# Nanobody substitutions against a Comamonadaceae ABM domain-containing protein

Target, an ABM domain-containing protein from Comamonadaceae: MREALQTLETHTRTEVGCLEFTFFQALSNPDAFVLIETFSSQEALDLHMRLPHTQAFFKAQLVIGVDVESLG

Starting nanobody, numbered sequentially along the chain: QVQLQESGGGLVQAGGSLRLSCAASGRTDSIMYMAWFRQTPGKEREFVAAIYLSVDSTLYADSVKGRLTISRGNAKNTVSLQMNVLKPDDTAVYYCAALVIEYNRPYRYWGQGTQVTVSS

This is the structural model for those sequences.
Amino acid sequence: MREALQTLETHTRTEVGCLEFTFFQALSNPDAFVLIETFSSQEALDLHMRLPHTQAFFKAQLVIGVDVESLG
Amino acid sequence: QVQLQESGGGLVQAGGSLRLSCAASGRTDSIMYMAWFRQTPGKEREFVAAIYLSVDSTLYADSVKGRLTISRGNAKNTVSLQMNVLKPDDTAVYYCAALVIEYNRPYRYWGQGTQVTVSS
Repeated sequence: MREALQTLETHTRTEVGCLEFTFFQALSNPDAFVLIETFSSQEALDLHMRLPHTQAFFKAQLVIGVDVESLG
Repeated sequence: QVQLQESGGGLVQAGGSLRLSCAASGRTDSIMYMAWFRQTPGKEREFVAAIYLSVDSTLYADSVKGRLTISRGNAKNTVSLQMNVLKPDDTAVYYCAALVIEYNRPYRYWGQGTQVTVSS
């Protein structure tokens, strides 16, 4: 799980329209995560959602059944 | 290893057009995007345009929307930057860049740059 989040974080940060993309793990609940993300435009966010690393992450989540929370 | 070769730079009058080209060679199968950046002396490289090859989608800096167009070239792993209605402010060295994902790691490669000079 943690490795998948790190992979998405690393690849997303290489996108030219990504200004911030960071997962934070709760100290008292290691299964709880928050995503802080900022993209330069709606176009950049829409592109992010279509990119293979984003799609691969969501596909893996559906297979594993793990819940992830994010704040945009 | 990816090597990038730019071409098409030169001198052009304001209002004119140029077409830049960039060919990628080497281990190109894992290129995530190819992009153009530009740089004037004393400043950092500025993003111009990118094309994400796997999804054939583009992204532009606001300063160039409607005037510059990035597209795939005819050859594999080649991209072009069509530059229309050029302004003196577009004068810069234009760099081709490629982002490659290998072994789950990002690598950025740069070409040598090509000078574009827009005069009145």

None of these binders was made or assayed; all structures and binding effects are predictions.

## CDR3 and CDR2 side chains

The first design examined p.Asn104Gln in CDR3, and predicted binding was essentially unaffected. Neither version could be placed reliably on the target, so no contacts showed what the longer amide did. The starting sequence remained the incumbent.

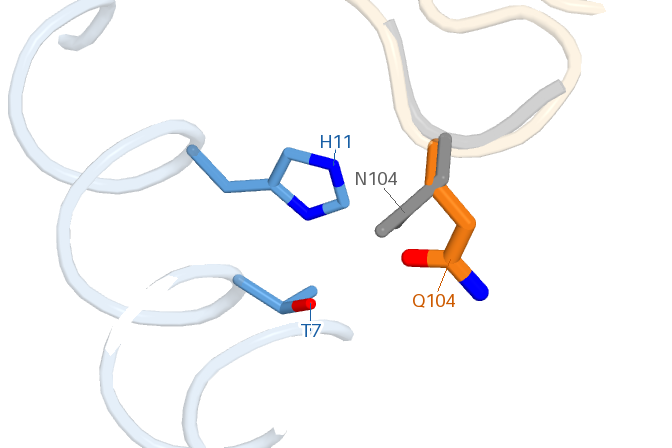
Position 104 in p.Asn104Gln near target Thr7 and His11, with the old side chain gray, the new one orange and target residues blue. Each close-up shows one of several predicted models, with close polar atoms joined by dashes; some don't hold up in repeat predictions, and the text doesn't count them.

Swapping in p.Ser57Gly in CDR2 gave a stronger predicted binder, which became the incumbent. The model now settled on a binding mode, with Gly57 just brushing target Leu47 and Arg50. So light a contact explained little; glycine may instead have let the loop bend more favorably or approach more closely.

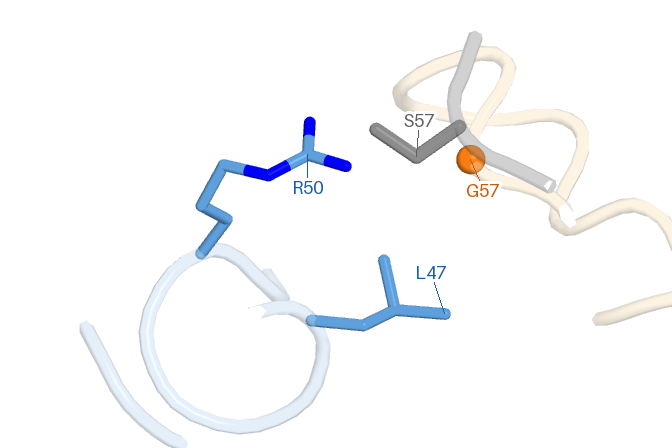
The p.Ser57Gly site with target Leu47 and Arg50.

With p.Gly57Arg + p.Asn104Thr in place, the binder was expected to bind worse, and both were dropped. In the incumbent, Asn104 had hydrogen-bonded to target His11 and Gly57 had lain beside target Arg50; now the placement became uncertain. Losing that bond or bringing two arginines together could each have been responsible.

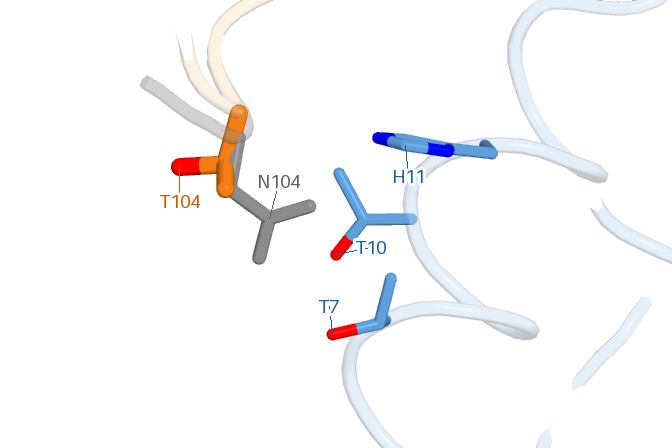
The p.Asn104Thr site with target Thr7, Thr10 and His11.

## CDR1 and CDR2 at target Val16 and Leu51

The modelled complex with p.Tyr33Trp + p.Val55Ile was tighter than the incumbent's, and both were carried forward. In CDR1, Trp33 retained the tyrosine's hydrogen bond to the target Thr14 backbone and its contact with Val16. In CDR2, Val55 had only grazed target Leu47, Arg50 and Leu51, whereas Ile55 rested against the last two. Larger hydrophobic side chains may have filled the interface better, though neither could be credited alone.

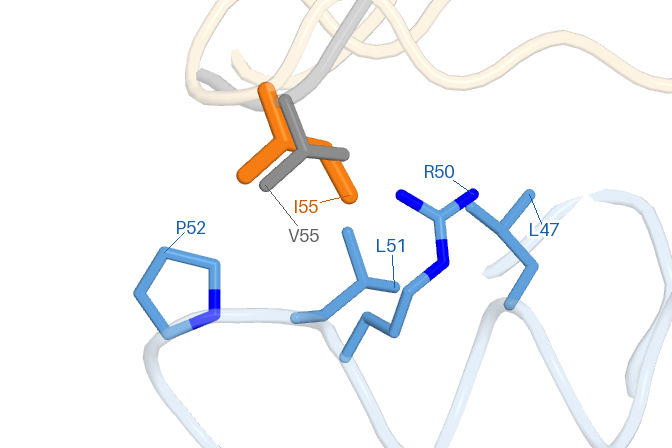
The p.Val55Ile site with target Leu47, Arg50, Leu51 and Pro52.

Next came p.Trp33Ser + p.Ile55Val, which diminished predicted binding and was not kept. Ser33 made no lasting contact where tryptophan had engaged target Thr14 and Val16, and Val55 held target Arg50 but not Leu51. Binder Ala50 and Tyr52 also lost target Val16 and Glu15, respectively, although binder Leu59 gained Leu47. Shrinking both side chains probably left the interface underfilled.

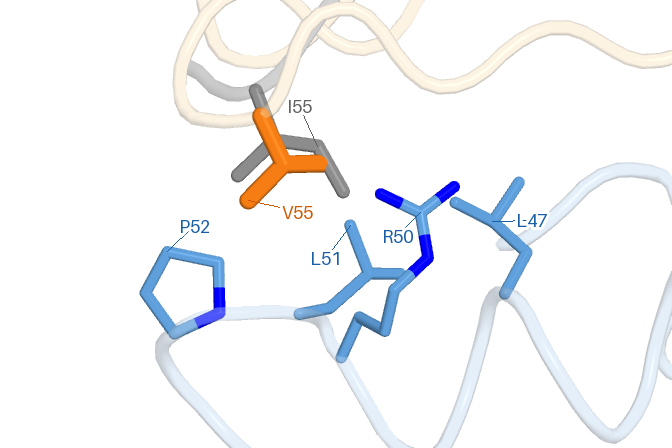
The p.Ile55Val site with target Leu47, Arg50, Leu51 and Pro52.

## CDR3 and CDR1 around target Thr14

Introducing p.Leu99Tyr in CDR3 made a weaker predicted binder, so leucine stayed. Both side chains lay against target Thr14, and binder Ala50 lost its contact with target Val16. The aromatic ring added no new partner and may have crowded the site.

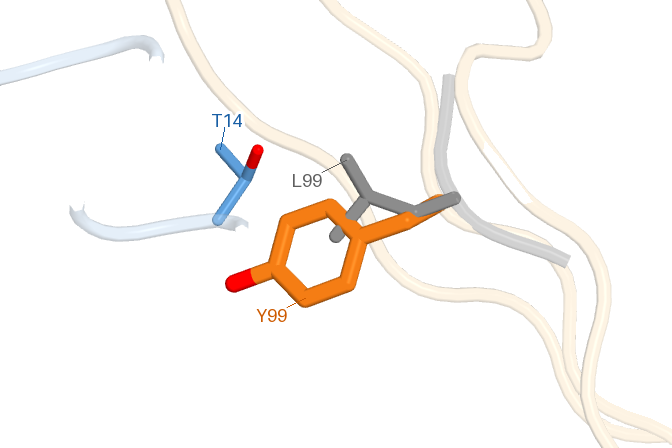
The p.Leu99Tyr site with target Thr14.

With p.Ile101Val in CDR3, expected binding was about the same, and the incumbent stood. Ile101 had spanned target His11 and Thr14, while the shorter valine reached only His11. Binder Met32 picked up Thr14, perhaps compensating.

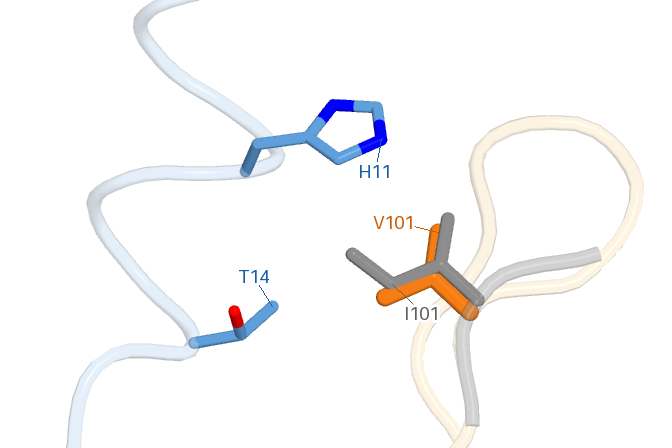
The p.Ile101Val site with target His11 and Thr14.

The p.Trp33Leu variant was predicted to bind far less tightly and was set aside. Tryptophan had supplied a hydrogen bond to the target Thr14 backbone and covered Val16; with leucine, no dependable binding mode emerged. Hydrophobicity alone seemed insufficient here, since tyrosine and tryptophan both offer a flat ring and a hydrogen-bond donor that leucine lacks.

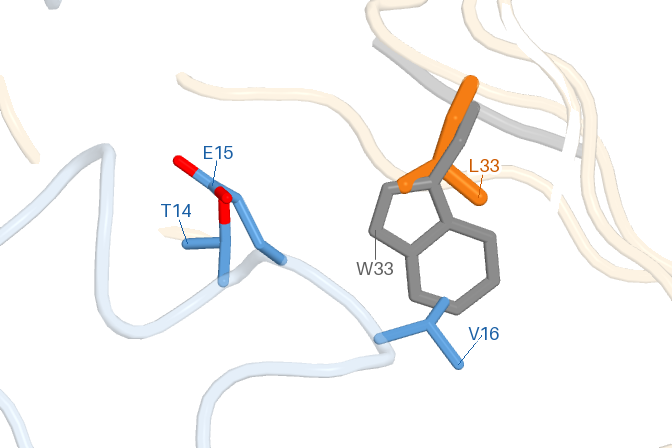
The p.Trp33Leu site with target Thr14, Glu15 and Val16.

## CDR2 along target Glu43 to Leu51

The following design examined p.Ile55Arg, which sharply diminished predicted binding and was discarded. Isoleucine had nestled against target Arg50 and Leu51, but the arginine variant could not be positioned with confidence. A long, positive side chain was probably a poor match for a leucine and another arginine.

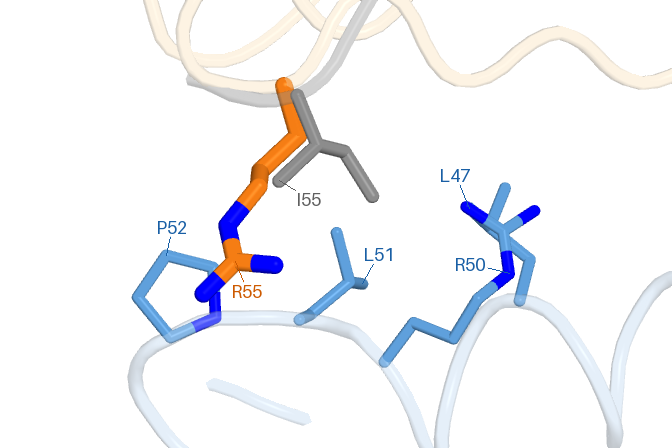
The p.Ile55Arg site with target Leu47, Arg50, Leu51 and Pro52.

Swapping in p.Thr58Met left predicted binding much like the incumbent's, and threonine was retained. Both residues merely skimmed target Leu47, suggesting that this position offered a longer side chain little to grip.

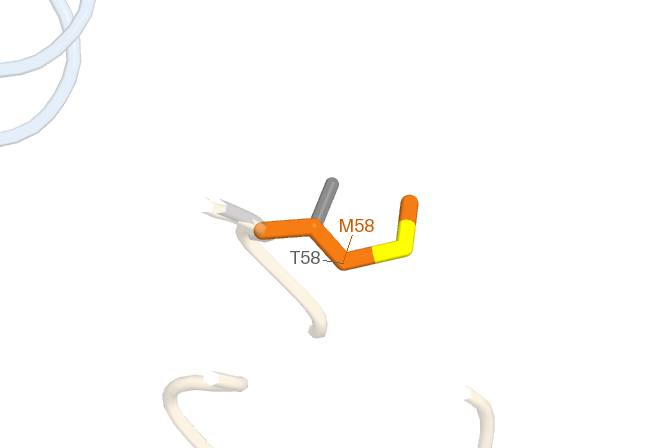
The p.Thr58Met site, with no target residue close enough to be drawn.

With p.Leu59Phe, the binder was expected to bind about equally well, and the incumbent was unchanged. Phenylalanine kept leucine's contacts with target Glu43 and Ala44 and extended to Val16 and Gly17. Binder Ala50 lost Val16, however, so the ring may have traded one contact for another.

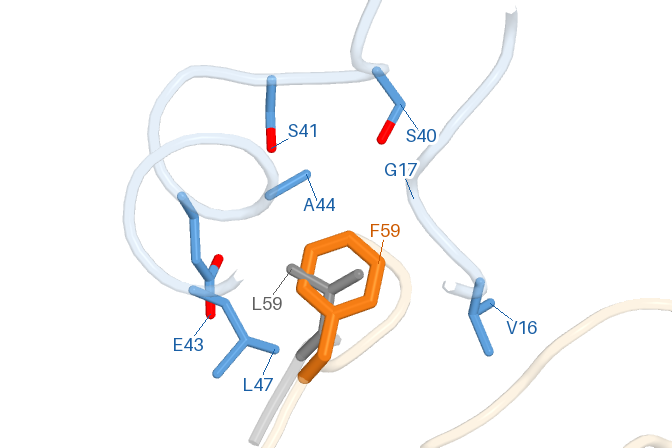
The p.Leu59Phe site with target Val16, Gly17, Ser40, Ser41, Glu43, Ala44 and Leu47.

## The loops around target His11, Thr14 and Pro52

The modelled complex with p.Leu99Ala was far tighter, and this design became the incumbent. Alanine only lightly touched target Thr14, where leucine had pressed against it, but binder Met32 in CDR1 gained target His11, Thr14 and His53. Removing bulk apparently made room for methionine, consistent with the poorer result for tyrosine at 99. Binder Ala50 lost target Val16 here too, so that contact seemed dispensable.

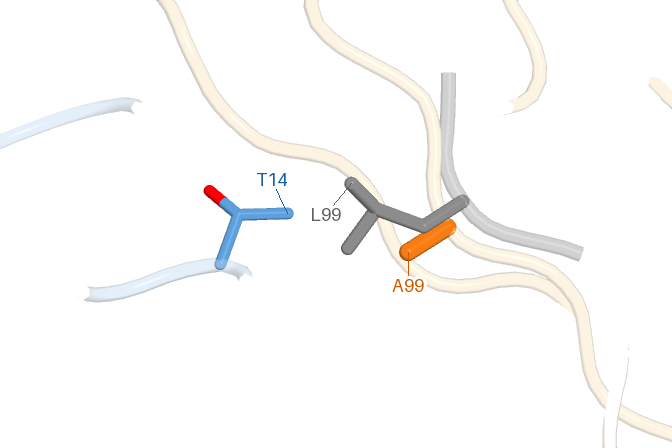
The p.Leu99Ala site with target Thr14.

The CDR3 pair p.Ile101Val + p.Arg105Ile greatly diminished predicted binding and was not adopted. Val101 still met target His11 and Thr14, and position 105 had no persistent target contact before or after. The visible loss lay elsewhere, between binder Met32 and target His53, and this design alone could not assign it to either substitution.

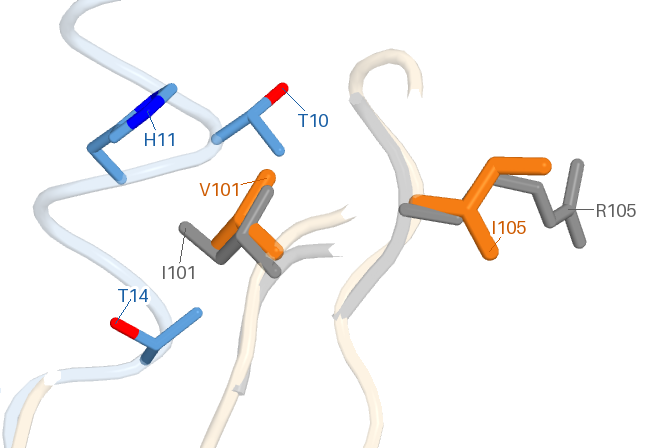
The p.Ile101Val + p.Arg105Ile sites with target Thr10, His11 and Thr14.

Introducing p.Ser54Arg + p.Pro106Ala, in CDR2 and CDR3, yielded a weaker predicted binder, and neither was kept. Position 54 still contacted target Pro52 and position 106 still contacted Thr14, but binder Met32 lost target His11 and His53. Either arginine's bulk or the loss of proline's rigidity could have shifted the loops.

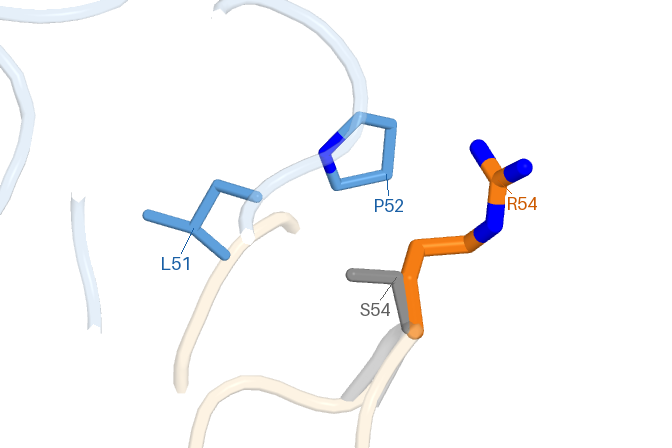
The p.Ser54Arg site with target Leu51 and Pro52.

Alone on the Ala99 incumbent, p.Ile101Val was expected to bind far worse and was dropped. Valine touched target Thr10 and His11 instead of His11 and Thr14, and binder Met32 again lost target His53. The same substitution had been neutral alongside Leu99, suggesting that the fit around Ala99 depended more on isoleucine's extra carbon.

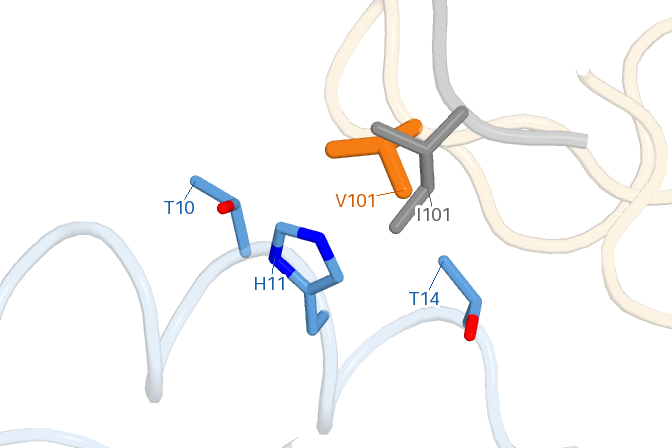
The p.Ile101Val site with target Thr10, His11 and Thr14.

The p.Arg105Ile variant was likewise predicted to bind far less tightly, so arginine stayed. Neither residue engaged the target consistently, yet binder Met32 lost target His53. Direct contacts did not explain the result; arginine may have supported the shape of CDR3 or supplied a useful charge.

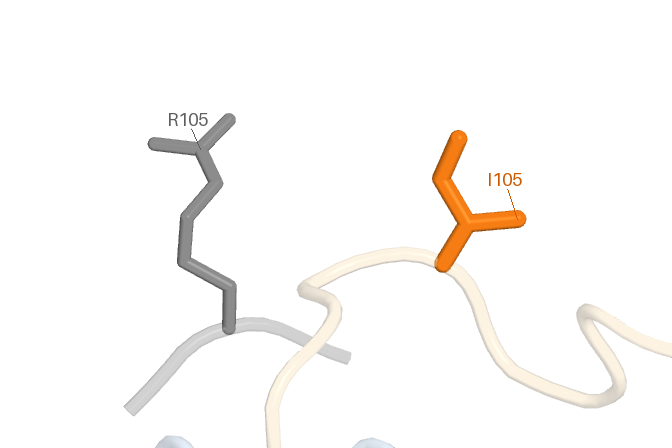
The p.Arg105Ile site with the old binder laid onto the new pose and no target residue close enough to be drawn.

Testing p.Ile101Leu showed predicted binding to be greatly diminished, and the incumbent was retained. Like valine, leucine contacted target Thr10 and His11 but gave up Thr14. Binder Trp33 gained a hydrogen bond and packing with target Thr14, plus contact with Leu47, but left Val16. Binder Met32 lost target His53, and binder Tyr52 lost Glu15. Since leucine matches isoleucine in size, branching probably mattered as well as volume.

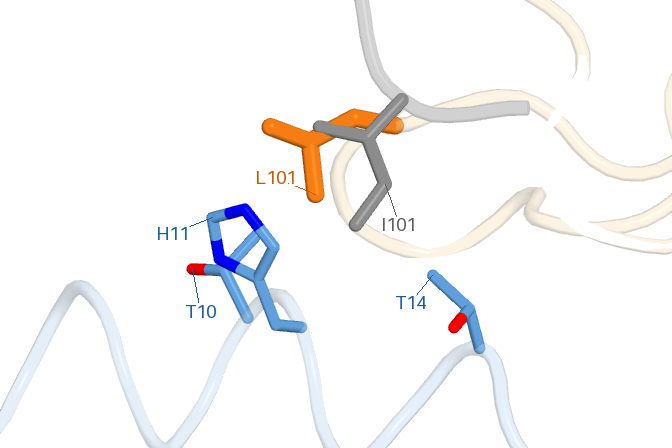
The p.Ile101Leu site with target Thr10, His11 and Thr14.

## The complete interface

The best design carried p.Tyr33Trp + p.Val55Ile + p.Ser57Gly + p.Leu99Ala. It was predicted to bind far better than the starting nanobody, with a confidently modelled interface.

Final nanobody: QVQLQESGGGLVQAGGSLRLSCAASGRTDSIMWMAWFRQTPGKEREFVAAIYLSIDGTLYADSVKGRLTISRGNAKNTVSLQMNVLKPDDTAVYYCAAAVIEYNRPYRYWGQGTQVTVSS

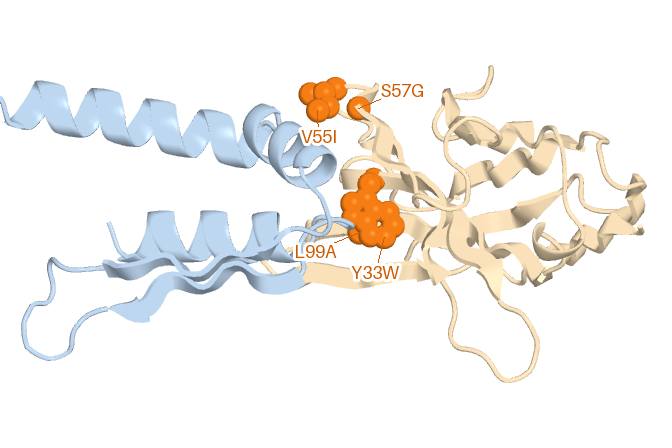
The final complex, with the target pale blue, the binder pale orange and side chains that differ from the start as orange spheres.

The predictions favored close, largely nonpolar packing around target His11, Thr14 and His53. Binder Met32 bridged these residues and Glu15, apparently helped by a small side chain at 99. In that setting, position 101 needed isoleucine, while binder Asn104 and Pro106 lay against target Thr10 and Thr14, respectively.

At the target's Glu15–Val16 loop, the models favored an aromatic hydrogen-bond donor at binder position 33, bonded to the neighboring Thr14 backbone. Binder Tyr52 hydrogen-bonded to the Val16 backbone and contacted Glu15, Leu47 and Leu51, and framework Phe47 also covered Val16, though neither was varied.

Along target Glu43 to Pro52, the favored CDR2 had hydrophobic Ile55 against Arg50 and Leu51, glycine at 57, and leucine or phenylalanine at 59. Framework Lys65 added a salt bridge to target Glu43.

The predictions argued against bulk at binder position 99, leucine at 33, arginine at 55, valine or leucine at 101 alongside Ala99, and isoleucine in place of Arg105. Every weaker design built on Ala99 lost the contact between binder Met32 and target His53, making it a useful one to preserve.